Mutations in a nanobody designed against small ubiquitin-related modifier

The target is small ubiquitin-related modifier: MSDDNSDAKPAEGSGSGDQQYIKLKVMGQDNSEIHFKVKMTTQMRKLKESYCQRQGVPINSLRFLFDGQRINDDQTPKELEMTDNDIIEVYQEQTGGGEH

The starting nanobody, numbered sequentially along its chain: QVQLQESGGGLEQPGGSLRLSCATSGVIDSLDDMGWYRQAPGKQRELVATFISTVRKLYADFVEGRFTISRDNAKNTVYLQMNGLRPEDTAVYYCHAEEFDPGLDIAIEYWGQGTQVTVSS

In silico complex, binder last:
């Protein structure tokens, strides 16, 4: 088996171009983690949707941070300069029930 | 929510055998890949064997026909039969699964906590 000594999948993020997958670790405040594989061009909205669906929480109830900065839905791992095994931190979105 | 639980590790002599089991909790009918990785101290985690689909199997070259992966779909369990064990097989063995969502074009990885396999030198 020619491709097997270090990884299960040949599609991990060593390639050139936008089709490469990288692993991202999404960490909750309860120390839970979900490990995603996404393309460098995947809009982060898709990761957020998958995470919220699996956690059983509403869309937009959570905020996602990379390097302390909020991740916006239209951003991609390429634009955020993410690399393999980078960490995304998740926090509860602050409710605005006291709006002026 | 998928959780993976390994069992069957232990201490064995060279040439011996062990059978590892990985049971899953929750509904995993849509898991695309499921199999085994290992990590020895000071080394990177490496593939041992995995199902790539329900029927296709992939083995690392170092397995050399000594290990066999199998599954029991009714029990949502994957096994690794390890024969002809060698001291270099000493490692923590992790169950691994991957679930692909074609609608979102993303995958989710699941890892177990690991089970220690030790082959005396």
């Amino acid at each position: 088996m020619s491709d097997d000594n270090s990884d299960a999948k040949p599609a991990e993020g060593s390639g050139s171009g936008d089709q490469q997958y990288i692993k991202l670790k999404v960490m909750g405040q309860d120390n839970s983690e979900i490990h995603f594989k996404v393309k460098m061009t995947t809009q982060m909205r898709k990761l957020k949707e998958s995470y919220c669906q699996r956690q059983g929480v509403p869309i937009n109830s959570l905020r996602f941070l990379f390097d302390g900065q909020r991740i916006n839905d239209d951003q991609t791992p390429k634009e955020l300069e993410m690399t393999d095994n980078d960490i995304i931190e998740v926090y509860q979105e602050q409710t605005g029930g006291g709006e002026h | 929510q998928v959780q993976l639980q390994e069992s069957g590790g232990g201490l064995e002599q060279p040439g011996g055998s062990l059978r590892l089991s990985c049971a899953t909790s929750g509904v995993i009918d849509s898991l695309d890949d499921m199999g085994w990785y290992r990590q020895a101290p000071g080394k990177q985690r490496e593939l041992v064997a995995t199902f790539i689909s329900t029927v296709r199997k992939l083995y690392a070259d170092f397995v050399e026909g000594r290990f066999t992966i199998s599954r029991d779909n009714a029990k949502n369990t994957v096994y690794l039969q390890m024969n002809g064990l060698r001291p270099e097989d000493t490692a923590v063995y992790y169950c691994h699964a991957e679930e692909f969502d074609p609608g979102l074009d993303i995958a989710i990885e699941y890892w177990g906590q690991g089970t220690q396999v030790t082959v005396s030198s």

All structures and outcomes come from comparing computer predictions, and none is measured.

In the first step, the D33N, L58S, E98R, I108L variant of the binder is predicted to lose much of its affinity. No reliable complex emerges. In the parent, the best design so far, E98 in CDR3 forms a salt bridge with target K37, and I108 lies against target I34, F36 and R54. Arginine at 98 could repel K37, but no mutation is isolated.

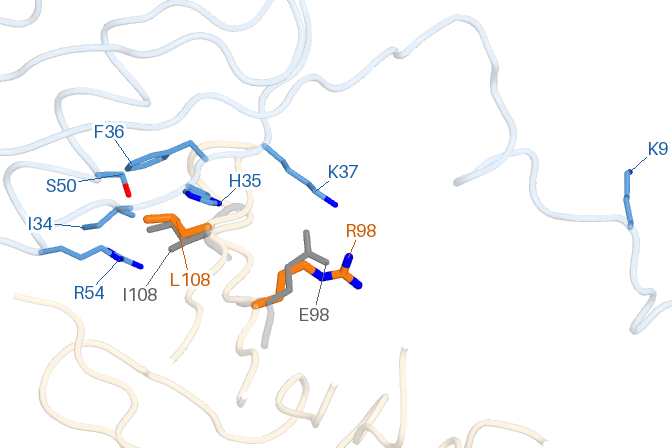
I108L and E98R near target I34, F36, K37 and R54, with old side chains gray, new ones orange and target residues blue. These views use one predicted model apiece and draw its polar contacts as dashes; the discussion ignores those that don't recur across predictions.

Computed against the parent, L58I, A107T, E109Y and Y110F are flat for binding. Y109 trades a salt bridge with target K23 for packing that extends to F36, and T107 keeps the backbone hydrogen bond to target K37. F110 loses the hydrogen bond to target R54, and binder D105 leaves target K39. Gains and losses may cancel, and the parent stays.

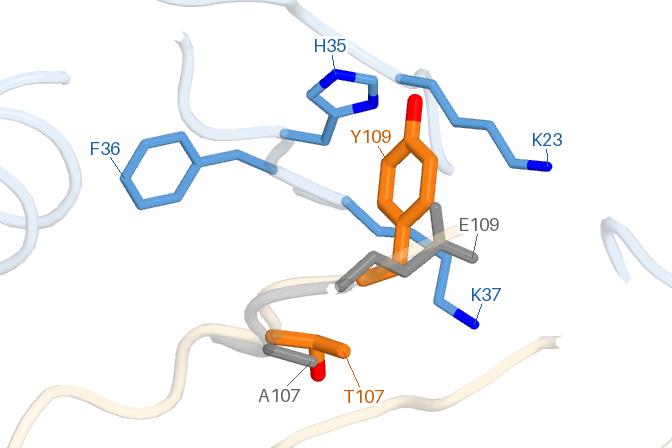
E109Y and A107T with target K23, H35, F36 and K37.

The predicted effect of I108Y is to weaken binding. The tyrosine keeps target F36 and R54 and hydrogen bonds to S50, but loses I34 as the binder moves. This site between strand and helix may fit isoleucine better than a larger ring.

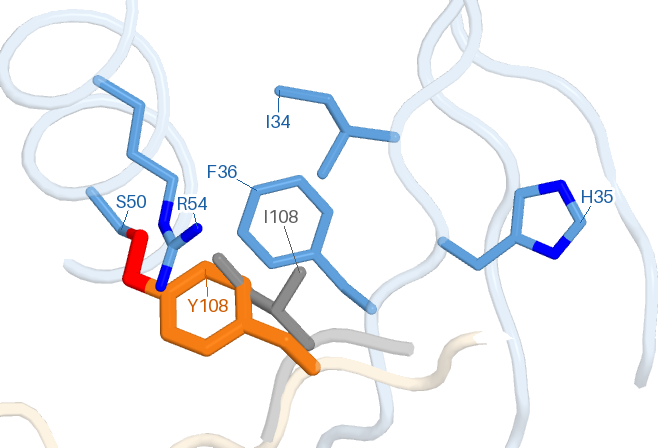
I108Y with target I34, F36, S50 and R54.

I106T gives a much worse binder in the model. I106 rests against target F36 and V38, whereas threonine touches V38 and K46 and loses F36. A hydroxyl probably suits this hydrophobic patch poorly.

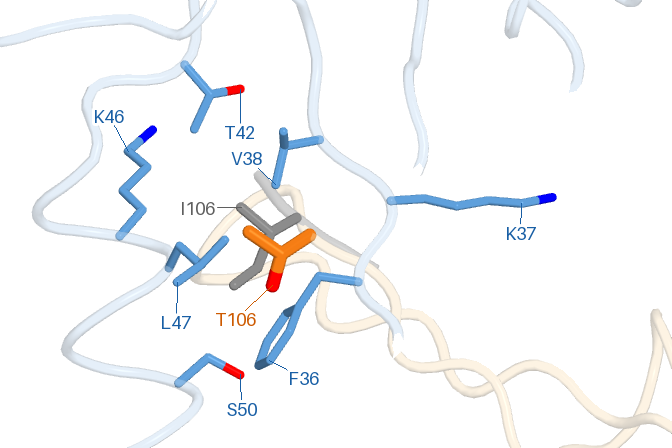
I106T with target F36, V38 and K46.

For D33S, predicted binding is about level. Neither side chain at this CDR1 position makes a stable target contact, and the parent is retained.

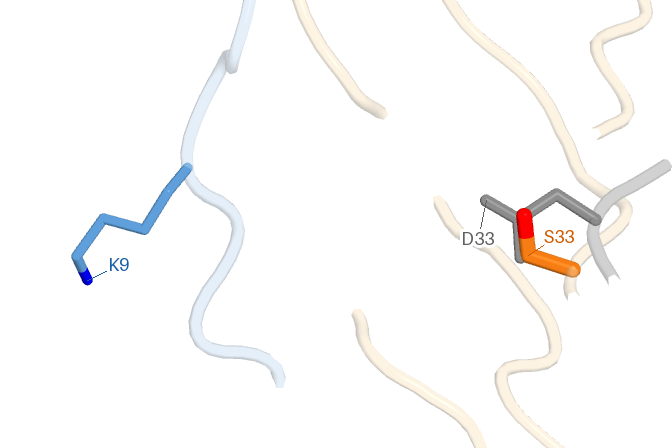
D33S with target K9.

With Y110K, the binder's modelled hold on the target is far looser. Y110 hydrogen bonds to target R54, while the variant cannot be placed reliably. A positive charge beside that arginine is a plausible cause.

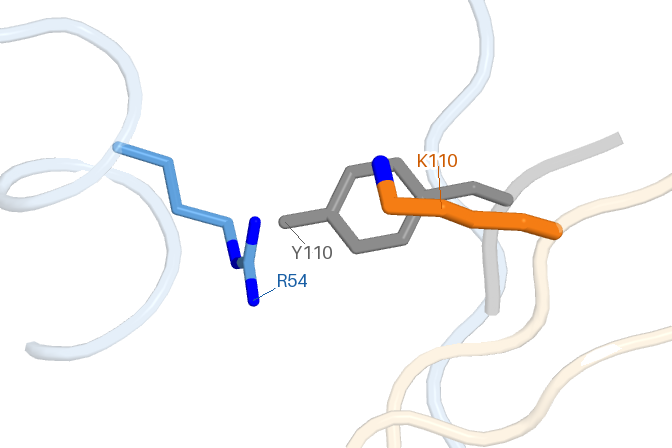
Y110K with target R54.

The L58Y, Y59F, L104R, E109D variant is predicted to lose affinity sharply. Its placement is uncertain. The CDR2 residues L58 and Y59 only graze the target, so the CDR3 mutations are likelier causes: R104 replaces a leucine lying against target K46 and S50, and D109 shortens the side chain that reaches target K23.

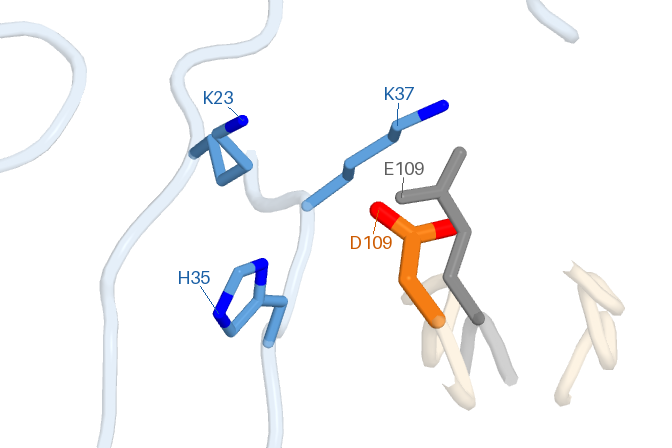
E109D with target K23, H35 and K37.

Compared with the parent, G103Q is computed to be positive for binding. Neither residue holds a steady target contact, and binder E109 loses its packing against target H35 as the complex adjusts, so the contacts do not explain the gain. Replacing glycine may restrict the CDR3 loop. G103Q is carried forward.

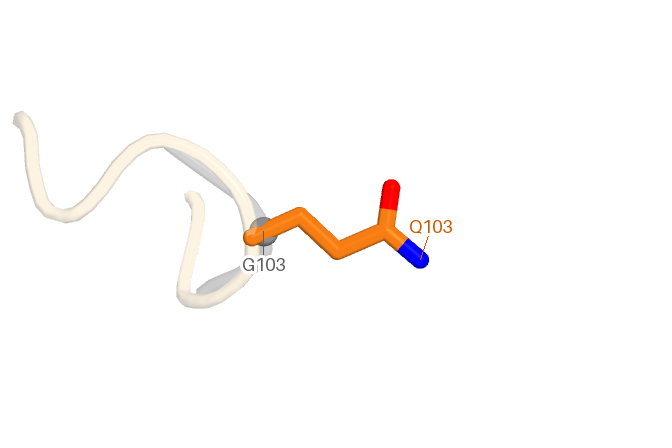
G103Q, with no target residue close enough to be drawn.

Together, F100K, L104I, D105N and E109A are predicted to weaken binding greatly. The model finds no dependable arrangement. N105 and A109 remove the charges that pair with target K39 and K23, which may contribute, but their effects cannot be separated from the rest.

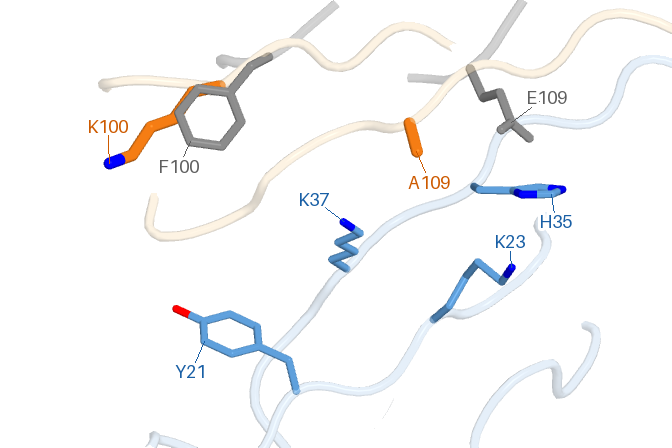
E109A and F100K near target Y21, K23, H35 and K37.

E98R, D105F, I106Y and A107H yield a far worse predicted binder. No trustworthy complex is obtained. The set removes the acidic partners of target K37 and K39 and adds bulk where the binder follows the target's strand, and either could be disruptive.

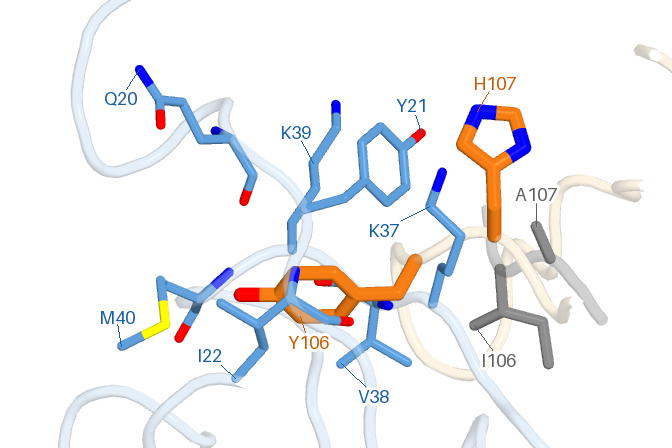
I106Y and A107H, laid onto the parent's pose, near target Y21, K37, V38 and K39.

For F100L, I108F, E109S and Y110K, computed binding is sharply down. The binding mode is unresolved. Y110K is very damaging alone and may suffice, although the set also alters the residues facing target I34, F36 and K23.

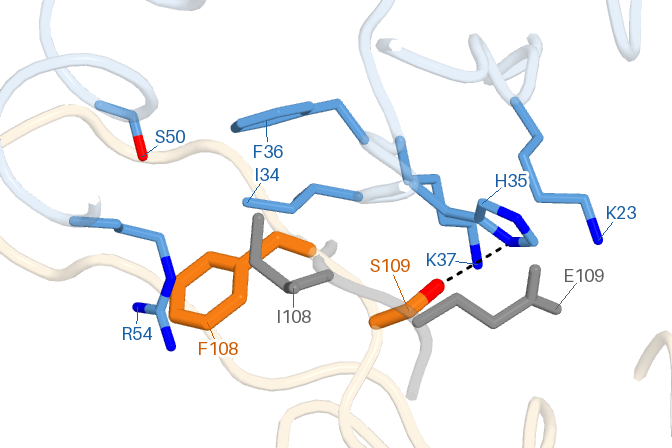
I108F and E109S with target K23, I34, F36 and R54.

With L58V, L104F, I106V and E109L, the predicted hold is tighter. V58 makes no stable contact. F104 spreads over K46, E49, S50 and Q53 on the target's helix, where leucine touches only S50 in the parent. V106 keeps target F36 and V38 and adds K46. L109 gives up the salt bridge with target K23 but lies against K23, H35, F36 and K37, retaining the backbone hydrogen bond to H35.

The binder also repositions. Its D101 now hydrogen bonds to target S50 and forms a salt bridge with R54, its Q103 hydrogen bonds to target Q53, and its D105 pairs with target K46 instead of K39. Broader packing and these polar contacts plausibly explain the gain, though no single mutation can be credited. This variant becomes the parent.

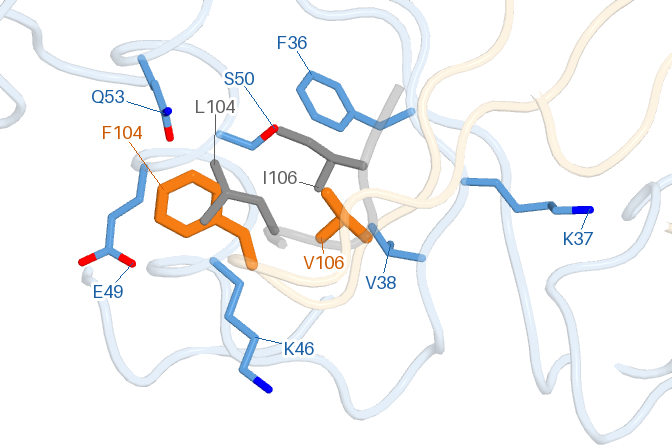
I106V and L104F with target F36, V38, K46, E49, S50 and Q53.

The D33R, F104W, V106A, I108F variant loses much of its predicted affinity. It has no well-defined placement. Enlarging binder residues 104 and 108 while shrinking 106 may spoil the fit against the target's helix and F36.

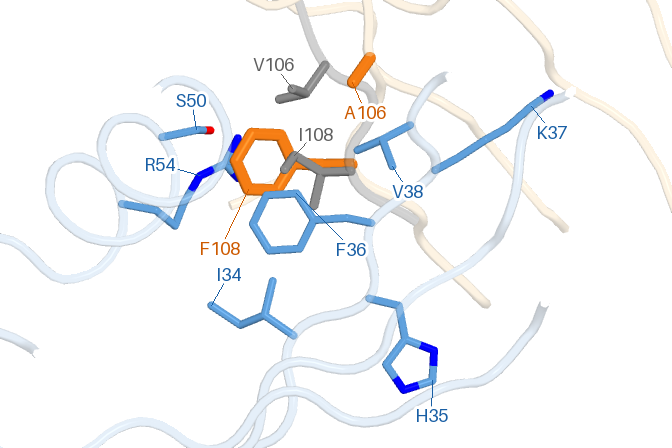
I108F and V106A with target I34, F36, V38 and R54.

Relative to the parent, R56K is computed to be flat for binding. The binder moves, but neither residue at this CDR2 position engages the target steadily. R56 stays.

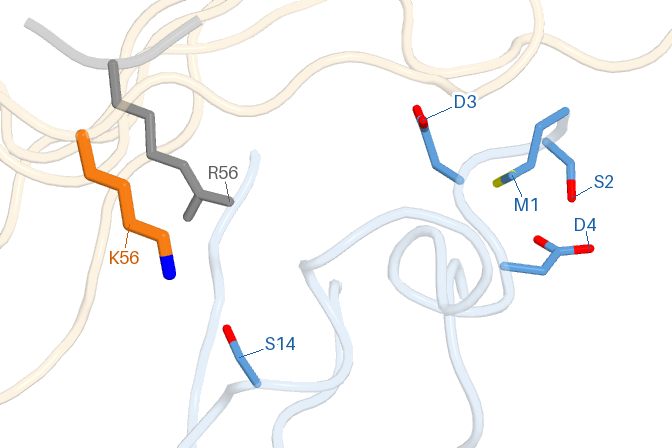
R56K near target M1, S2, D3, D4 and S14.

T54G leaves predicted binding essentially as it is. This CDR2 position lacks a stable target contact before and after, and the mutation is not kept.

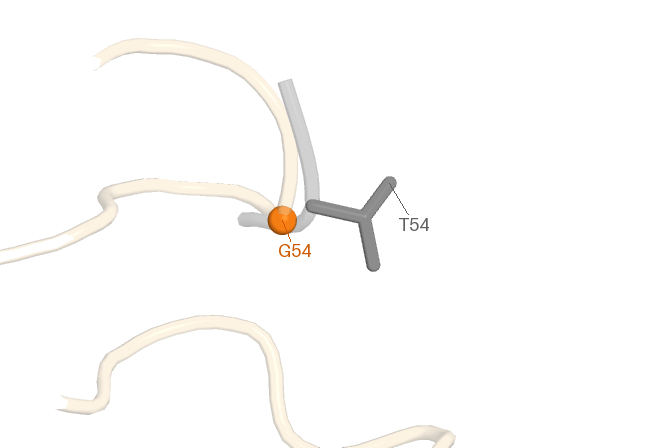
T54G, with the parent laid onto the new pose and no target residue close enough to be drawn.

D32N brings no clear change in modelled binding. Neither aspartate nor asparagine at this CDR1 position has a lasting target partner, and the parent stands.

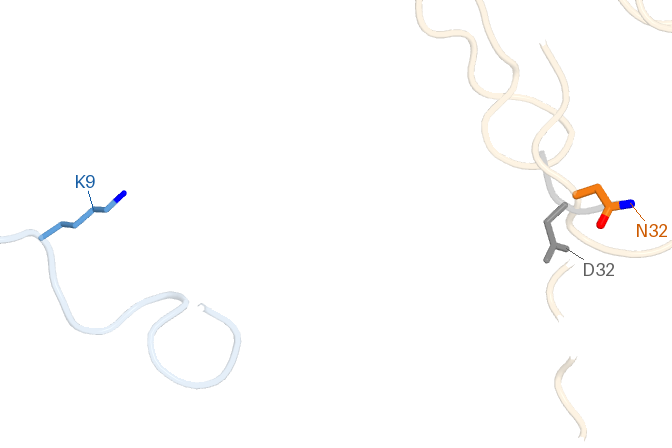
D32N with target K9.

For L109D, predicted binding is down by a large margin. Aspartate keeps the backbone hydrogen bond to target H35 and still touches H35 and K37, but loses K23 and F36. Because earlier designs tolerate glutamate here, short reach is a likelier problem than charge alone.

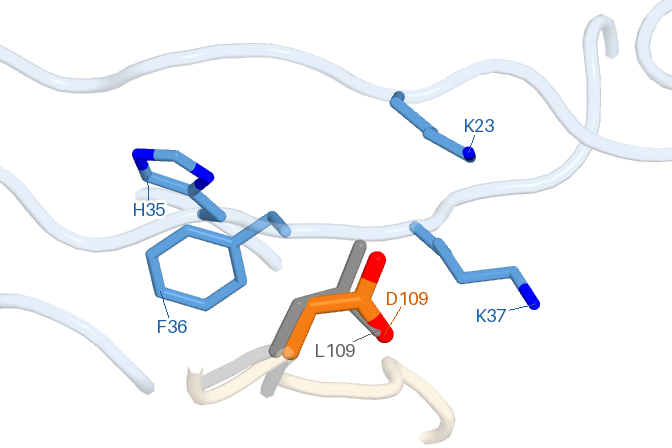
L109D with target K23, H35, F36 and K37.

With E98L, D101Q, Q103S and V106E, the computed hold is much looser. No convincing complex forms. The set removes the binder's charge partners for target K37 and, at position 101, R54, and shortens the partner of target Q53. It also brings a carboxylate to target F36 and V38. Any of these could contribute.

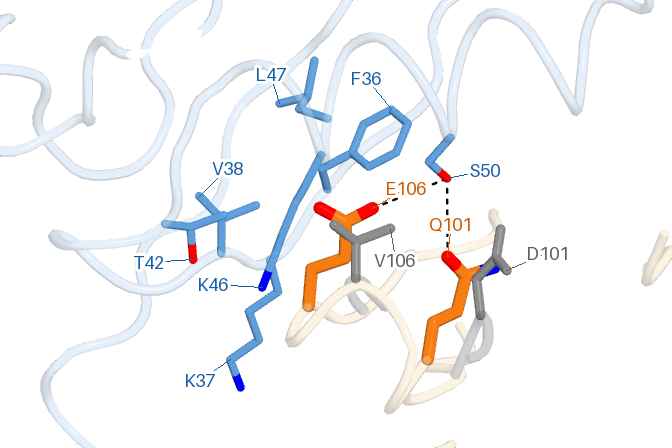
V106E and D101Q near target F36, V38, K46 and S50.

The R56T, D105N, L109Y, Y110F variant is predicted to lose affinity. T56 remains without stable contacts, N105 loses the salt bridge with target K46, and Y109 no longer touches target K37. F110 cannot hydrogen bond to target R54, and binder D101 also loses its salt bridge to that arginine. The lost polar contacts probably matter, since the same mutations at 109 and 110 are tolerated in an earlier combination.

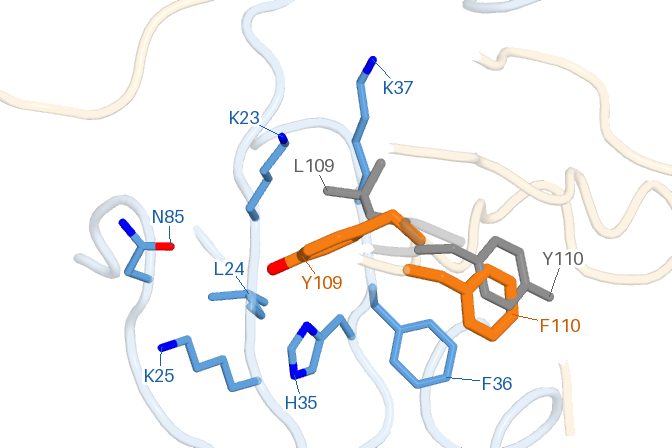
L109Y and Y110F near target K23, H35, F36 and K37.

The best design carries L58V, G103Q, L104F, I106V and E109L. It is predicted to bind better than the start, with moderate confidence in its interface.

Its sequence is: QVQLQESGGGLEQPGGSLRLSCATSGVIDSLDDMGWYRQAPGKQRELVATFISTVRKVYADFVEGRFTISRDNAKNTVYLQMNGLRPEDTAVYYCHAEEFDPQFDVAILYWGQGTQVTVSS

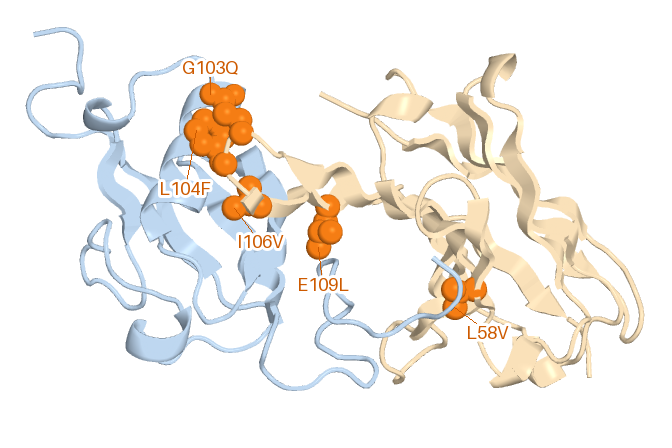
The final complex, with the target pale blue, the binder pale orange and side chains that differ from the start as orange spheres.

The predictions favor a CDR3 that pairs with the target's strand, through backbone hydrogen bonds from binder A107 to target K37 and from binder L109 to target H35, while covering the adjacent helix. They favor valine or isoleucine at binder 106 against target F36 and V38, isoleucine at 108 against target I34, F36 and R54, and a side chain at 109 long enough to reach target K23. Phenylalanine at 104 covers the helix, although its support comes from a combined step, and glutamine is preferred to glycine at 103.

Around this core, the best model pairs acidic binder residues with basic target residues: E98 with K37, D105 with K46, and E99 and D101 with R54, which also hydrogen bonds to binder Y110. The predictions disfavor threonine at binder 106, tyrosine at 108, aspartate at 109 and lysine at 110, as well as combinations that strip away several acidic partners. The single mutations tried in CDR1 and CDR2 make little predicted difference.